The binder covers a helical surface of the ATP synthase epsilon chain from Elusimicrobiota, where hydrophobic side chains lie among lysines and glutamates. It is a nanobody, and each chain is numbered sequentially rather than by an antibody scheme. Nothing here is measured in a lab: every structure and outcome is a computer prediction.

Target: MSKKLTLNLITPEKQLISNREADMVVLPALLGEMGILPGHIKTIVQLGMGSLRYKNDGKEEEFAVLGGFAEVLHNVVNVFAEGADLADEIDEEVEKQKIKAVKESLSRKDADIDFELAEIEIKQAIARMKVKKRHM

Starting binder: DVQLQASGGGSVQAGGSLRLSCVASQNTANFNFSGWYRQVPGSQRERVALIIGGGTKYAGSVEGRFTISRDNAKNSIYLQMNNLKPEDSAVYYCRALLDDEYWGQGTQVTVSS

Predicted complex (target, then binder):
């Protein structure tokens, strides 16, 4: 039998993938995409916002990952994401409306706007839309 | 797709001035989260000056010396840099956070003693 990875995808709120077999995993590492195959050396990977994909027996699944880290050890890939979404479930129009809402609040000059949080929200929505566009 | 072209860098002695320009491929009226970042080799890119909503924000190290402005008729964002110091030496990048994150290609600023 061919060698397999075991993939886990964990967010603060739930575990989206539990002990899933994979022939390969692609991680959105901070400086670019990083592919993991069985036999990969031990490593810890800082994640950006982008596409996580894995293939198993010719089938591919894709998620948007919104930062975090992954560890690779003994053919186990554990992804600890700040947030994650199944690409099929992303609605581009919903994400566009989130960006619009944040930008409208910035233009109103309201007191107590957290500009750092606004930046994160916009970048997360952008990342989700990019993953959805790639997935289609 | 938005393209940003940064220019205006160069070499100057401490105490001198430079004006950086960022020309966008579209009108800048809706650039409500945009501005300038800089990077020294081996370090993370840091915020310098931002246009955020109806206001501006500056890094503490440049406040009072640098001024960000916008000329929507010219699709441009500017950074006026006065009283330059050697520690201001870096590659300066403009960024616009719109429906995507767009970066200019950078312009080198070198300040000598």
């Amino acid at each position: 039998m061919s060698k397999k990875l075991t993939l886990n995808l964990i967010t603060p709120e739930k575990q989206l993938i539990s002990n899933r077999e994979a022939d390969m995993v692609v991680l959105p590492a901070l400086l670019g995409e990083m592919g993991i195959l069985p036999g990969h050396i031990k490593t810890i990977v800082q994640l950006g916002m982008g596409s996580l994909r894995y293939k198993n027996d010719g089938k591919e699944e894709e998620f948007a990952v919104l930062g975090g880290f992954a560890e690779v050890l003994h053919n186990v890939v554990n992804v600890f994401a700040e947030g994650a979404d199944l690409a099929d479930e992303i609605d581009e129009e919903v994400e566009k409306q989130k960006i619009k809402a944040v930008k409208e609040s910035l233009s109103r000059k309201d007191a107590d706007i957290d500009f750092e949080l606004a930046e994160i929200e916009i970048k997360q929505a952008i990342a989700r839309m990019k993953v959805k566009k790639r997935h289609m | 797709d938005v393209q940003l072209q940064a220019s205006g860098g160069g070499s100057v002695q401490a105490g001198g001035s430079l004006r950086l320009s960022c020309v966008a491929s579209q009108n800048t009226a809706n650039f409500n989260f945009s501005g300038w970042y800089r990077q020294v080799p081996g370090s993370q890119r840091e915020r310098v000056a931002l246009i955020i909503g109806g206001g501006t924000k500056y890094a503490g190290s440049v406040e009072g010396r640098f001024t960000i402005s916008r000329d929507n008729a010219k699709n441009s964002i500017y950074l006026q840099m006065n009283n330059l110091k050697p520690e201001d030496s870096a590659v300066y990048y403009c960024r616009a956070l719109l429906d995507d994150e767009y970066w200019g290609q950078g312009t080198q600023v070198t300040v000598s003693s």

At the start, the binder's CDR2 residues I52 and K57 lie against target F115, with I52 also reaching L106. Binder F33, R47 and R95 converge on target E119, while CDR3 extends to target K123 and K130. Each variant is built on and compared with the reference, the best design so far.

## Variant 1: G54A+D100S

G54 in CDR2 grazes target L106 and K109, and D100 in CDR3 forms a salt bridge with target K130. In the prediction, G54A+D100S behaves as a severely compromised binder. No reliable pose emerges. Serine gives up the charge pairing and alanine may restrict a turn that needs glycine, but either could be responsible. The reference stays.

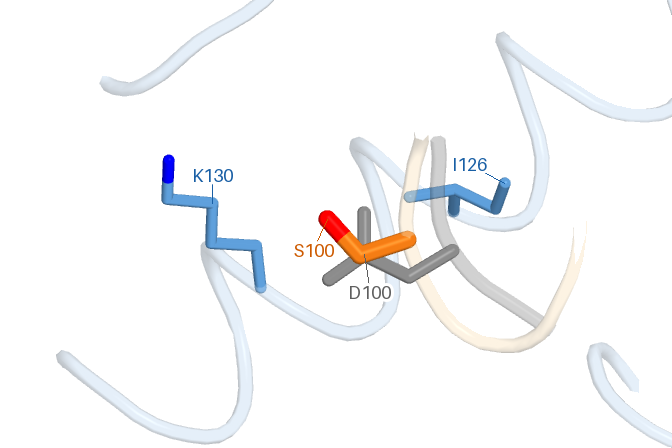
D100S near target I126 and K130, with the old side chain gray, the new one orange and target residues blue, as in all close-ups. Here and below, any dashes link polar atoms that lie close in one sampled model; a bond that most other predictions lack is treated as absent in the text.

## Variant 2: A29D+G55A

Neither A29 in CDR1 nor G55 in CDR2 has a steady target contact. With A29D+G55A, the binder is predicted to bind more tightly. D29 remains out of contact, but A55 settles against target L106 and F115, and binder N32 picks up target I99. A methyl group added to that hydrophobic patch is the likeliest explanation. Both replacements enter the reference.

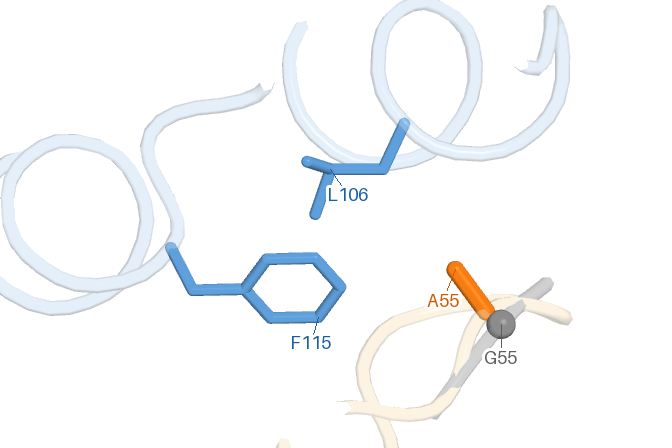
G55A beside target L106 and F115, with the old binder overlaid on the new pose.

## Variant 3: N32S+G53E

N32 in CDR1 touches target I99 and hydrogen-bonds to K103, which G53 in CDR2 only brushes. When it comes to N32S+G53E, predicted binding gets worse. S32 still touches K103 but loses the hydrogen bond, and E53 finds no salt bridge. Binder A55 also leaves target L106. These losses seem to outweigh new packing around target I122, and the pair is dropped.

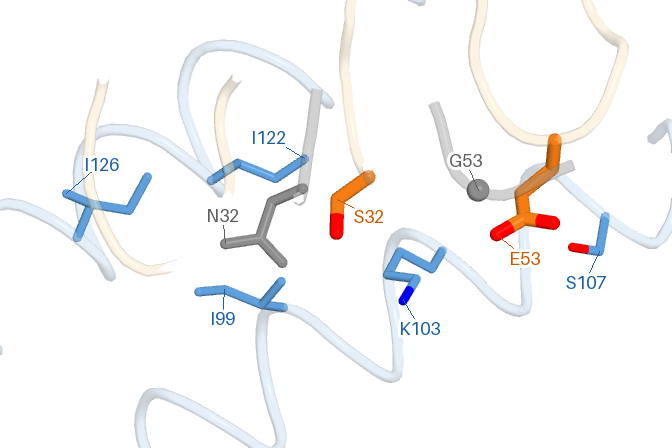
N32S+G53E with target I99, K103, S107, I122 and I126.

## Variant 4: T28I+L97F

T28 in CDR1 makes no lasting contact, while L97 in CDR3 rests on target K123. After T28I+L97F, the modelled binder holds on more tightly than the reference does. I28 stays clear of the target, whereas F97 spans K123 and I126. Binder N32 trades target I99 for I122, and F33 gains I122 and K123. The broader hydrophobic cover plausibly outweighs the loss of binder D100's salt bridge. This becomes the reference.

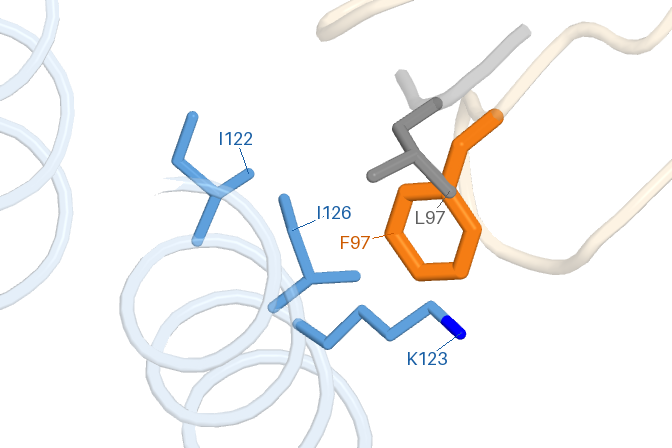
L97F against target I122, K123 and I126.

## Variant 5: L50M+D99E

L50 in CDR2 lies on target F115, and D99 in CDR3 has a backbone hydrogen bond with target K130. Incorporating L50M+D99E leaves predicted affinity about the same. Both contacts survive, and the longer E99 reaches target I126 and pairs with K133. Binder D100 regains its bridge to K130, but R47 loses its bridge to target E116, so the changes may cancel. The reference stands.

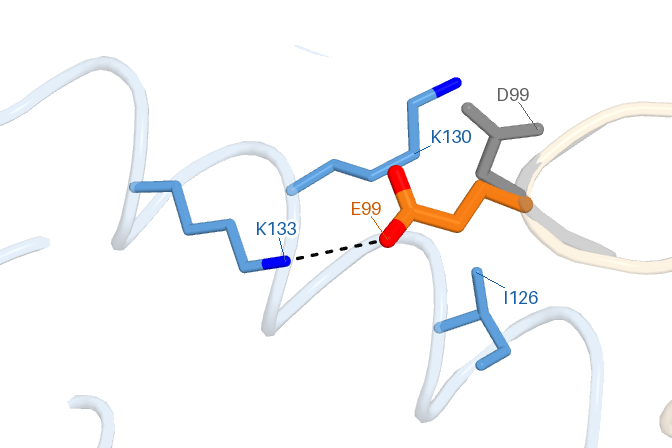
D99E with target I126, K130 and K133.

## Variant 6: I52L+L98T

I52 sits on target L106 and F115, while L98 in CDR3 skims I126. The I52L+L98T variant probably binds worse, according to the prediction. L52 adds target A118, E119 and I122 to its contacts, and T98 remains marginal, so the contacts do not explain the decline. Isoleucine's branching may suit this site better. Neither replacement is kept.

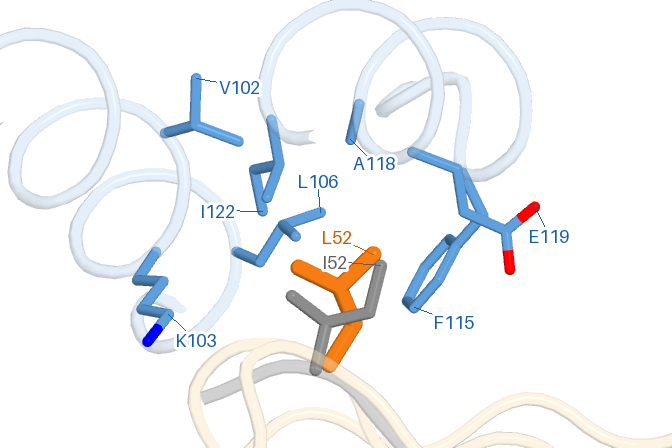
I52L among target L106, F115, A118, E119 and I122.

## Variant 7: T56N+F97H

T56 in CDR2 lightly touches target F115, and F97 covers K123 and I126. T56N+F97H behaves as a weaker binder in the model. Both new residues keep the old neighbours, but binder N32 loses its hydrogen bond to target K103. The polar histidine ring is probably a poorer partner for I126 and the lysine's hydrocarbon stem. The reference is unchanged.

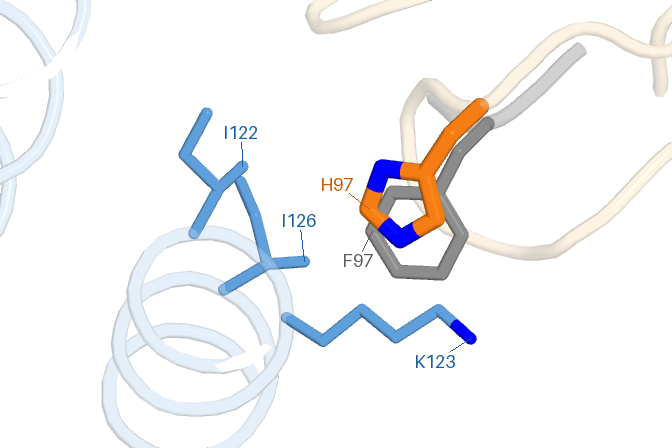
F97H beside target I122, K123 and I126.

## Variant 8: I52P+A55N

I52 and A55 both contact target L106 and F115. With I52P+A55N, the binder is expected to bind far less tightly. P52 retains only L106, and N55 shifts to target S107, so both let go of F115. Proline may distort CDR2, and asparagine is ill suited to a nonpolar patch. The variant is set aside.

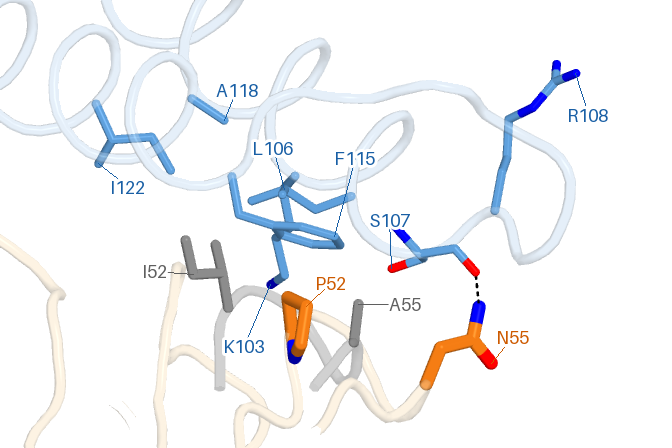
I52P+A55N near target L106, S107 and F115.

## Variant 9: F97L+E101D

F97 lies across target K123 and I126. E101 in CDR3 touches and forms a salt bridge with K123, close to the like-charged target E119. For F97L+E101D, computed binding gets worse. L97 keeps both neighbours and D101 keeps the bridge, but binder F33 loses target I122 and K123. The smaller side chains may support that cluster less well. The reference keeps F97 and E101.

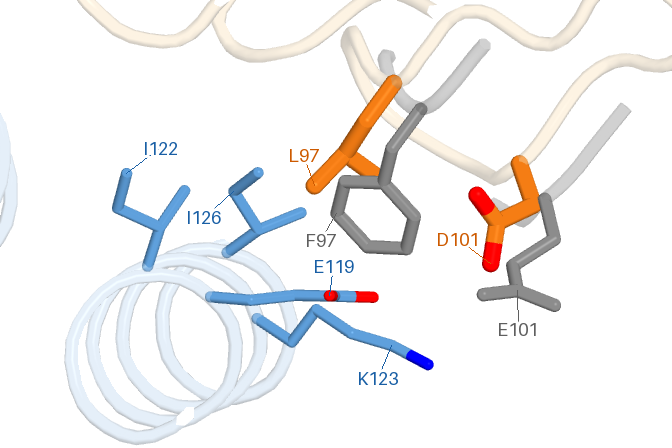
F97L+E101D with target E119, I122, K123 and I126.

## Variant 10: F33M+I52L

F33 in CDR1 covers target E119, I122 and K123, and I52 covers L106 and F115. After F33M+I52L, the predicted hold is much looser than the reference's. M33 misses I122, although L52 reaches it, and binder E101 loses its bridge to K123. The decline exceeds that of I52L+L98T, suggesting that a flexible methionine replaces the ring poorly. The pair is discarded.

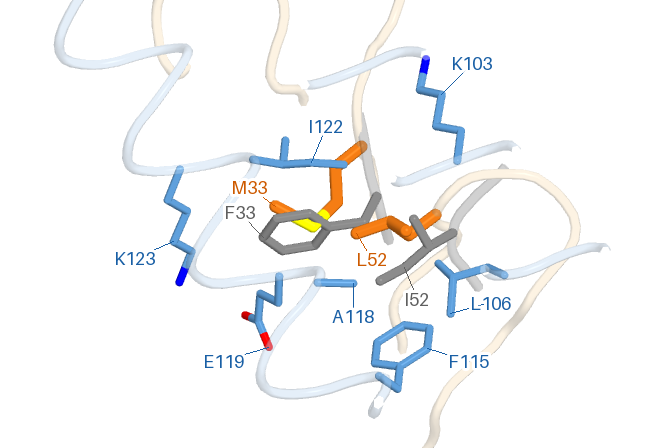
F33M+I52L facing target L106, F115, E119, I122 and K123.

## Variant 11: L50F+D99I

L50 contacts target F115, and binder D99 has its backbone hydrogen bond with target K130. Incorporating L50F+D99I is predicted to reduce affinity. F50 still meets F115. The new isoleucine leans on K130 without the hydrogen bond, although binder D100 pairs with that lysine again. Crowding at position 50 or the loss of an acid among target lysines could be the cause. The reference stays.

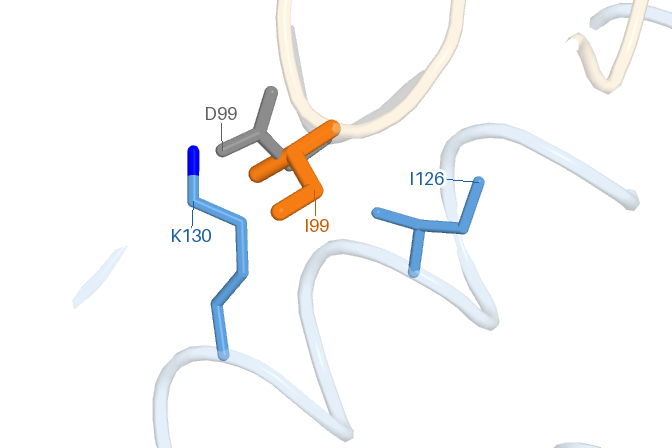
D99I next to target I126 and K130.

## Variant 12: I52F+F97W

I52 rests on target L106 and F115, and F97 on K123 and I126. The I52F+F97W variant probably binds far worse, as modelled. It has no dependable pose from which to read contacts. Enlarging both side chains may overfill the interface, and neither is carried forward.

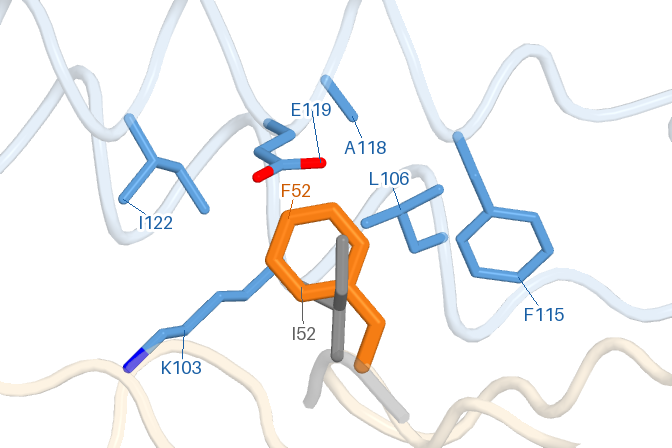
I52F amid target L106, F115, A118 and I122.

## Variant 13: N32D+I52L

N32 hydrogen-bonds to target K103 and touches I122, while I52 contacts L106 and F115. N32D+I52L is predicted to behave as a greatly weakened binder. The pose is too uncertain to interpret. Both earlier I52L variants kept a pose, which casts suspicion on D32, perhaps because a charge is costly beside I122. The reference stands.

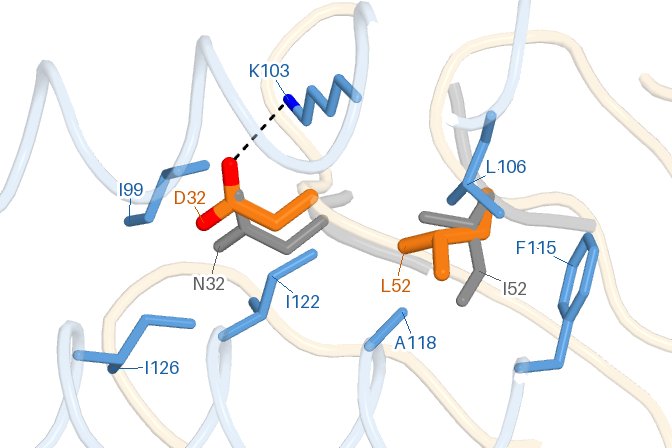
N32D+I52L near target K103, L106, F115 and I122.

## Variant 14: F33H+I52W

F33 spans target E119, I122 and K123, and I52 lies on L106 and F115. With F33H+I52W, predicted binding is far weaker. The pose shifts: H33 hydrogen-bonds to E119, and W52 spreads over target L106, S107, I113 and F115. Binder R47 loses its salt bridges to target E116 and E119. The bulky indole may push the binder out of register, and the pair is dropped.

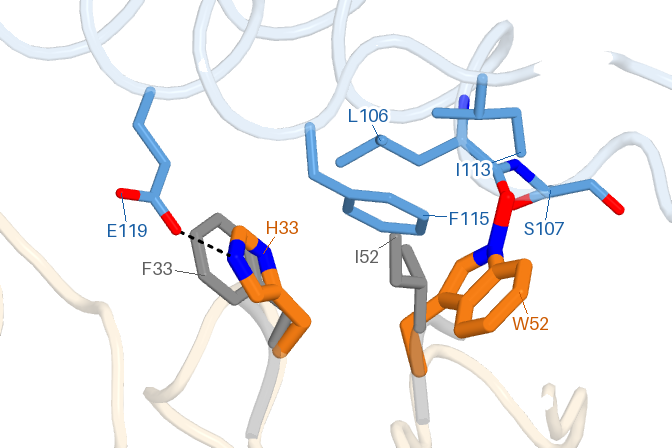
F33H+I52W with target L106, S107, I113, F115 and E119, the old binder overlaid on the new pose.

## Variant 15: N32Q+L50A

N32 links target K103 and I122, and L50 touches F115. When it comes to N32Q+L50A, predicted binding gets better. Q32 keeps both contacts and extends to target I126. A50 still meets F115, and binder I52 gains K103. Glutamine's longer reach may help, as may the room freed by alanine, but their effects are not separated. Both join the reference.

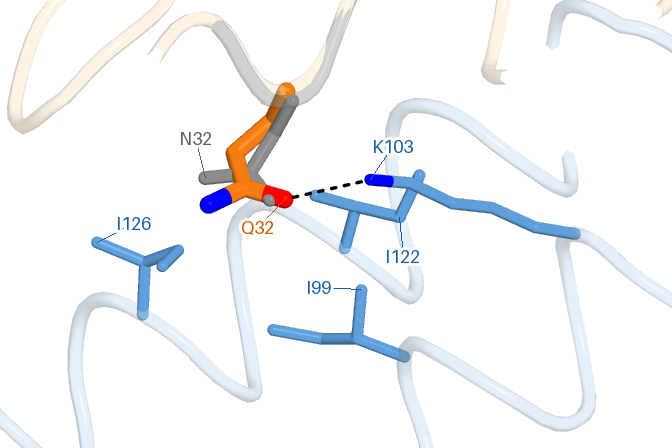
N32Q with target I99, K103, I122 and I126.

## Variant 16: I52S+G53S

I52 now contacts target K103, L106 and F115, while G53 grazes K103. After I52S+G53S, the binder is expected to hold on more loosely than the reference does. S52 retains only F115, and S53 adds just glancing contacts. A small polar residue at 52 probably leaves the hydrophobic patch underfilled. The reference remains.

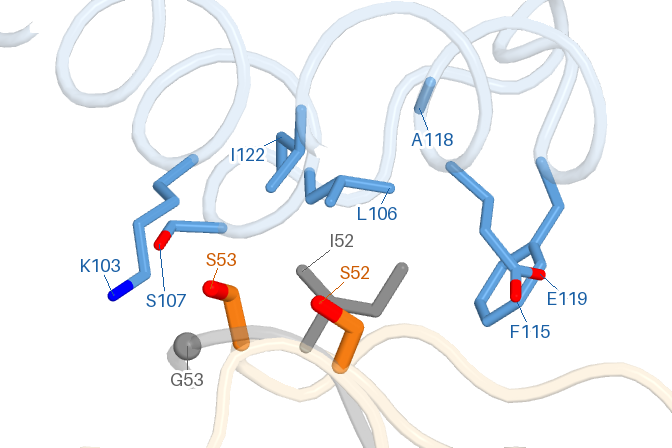
I52S+G53S near target K103, L106, S107 and F115.

## What this target wants

The best design is variant 15, carrying T28I+A29D+N32Q+L50A+L97F+G55A. It is predicted to bind far better than the start, with moderate confidence in the modelled interface.

Final binder: DVQLQASGGGSVQAGGSLRLSCVASQNIDNFQFSGWYRQVPGSQRERVAAIIGGATKYAGSVEGRFTISRDNAKNSIYLQMNNLKPEDSAVYYCRAFLDDEYWGQGTQVTVSS

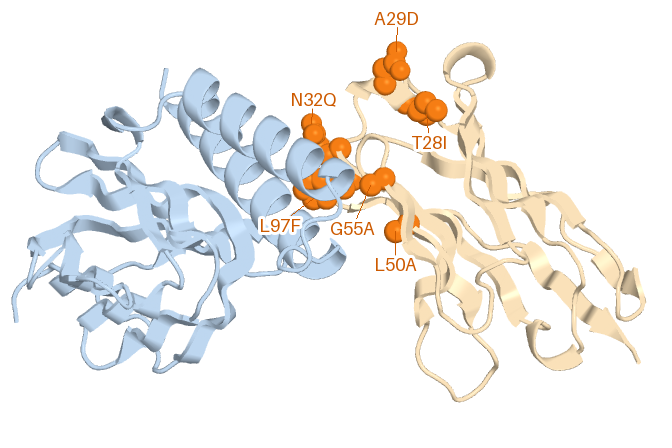
The final complex, with the target pale blue, the binder pale orange and side chains that differ from the start as orange spheres.

Because replacements come in pairs, individual preferences remain inferences. Over target L106 and F115, the predictions favor modest nonpolar binder residues: isoleucine at 52 and alanine at 50 and 55. Along target E119, I122, K123 and I126, they favor phenylalanine at binder positions 33 and 97. At 32 they favor a neutral amide, with glutamine able to reach from target K103 to I126.

Complementary charges complete the modelled interface. Binder R47 and R95 pair with target E119, E101 pairs with K123, and D99 sits against K130. Extra salt bridges or contacts alone do not ensure a better prediction.

The predictions argue most consistently against replacing I52, since every variant that does so fares worse, whether the newcomer is larger, smaller or simply leucine. They also discourage replacing either phenylalanine, an acid at 32, a bulky ring at 50 and, more tentatively, giving up the glycines at 53 and 54.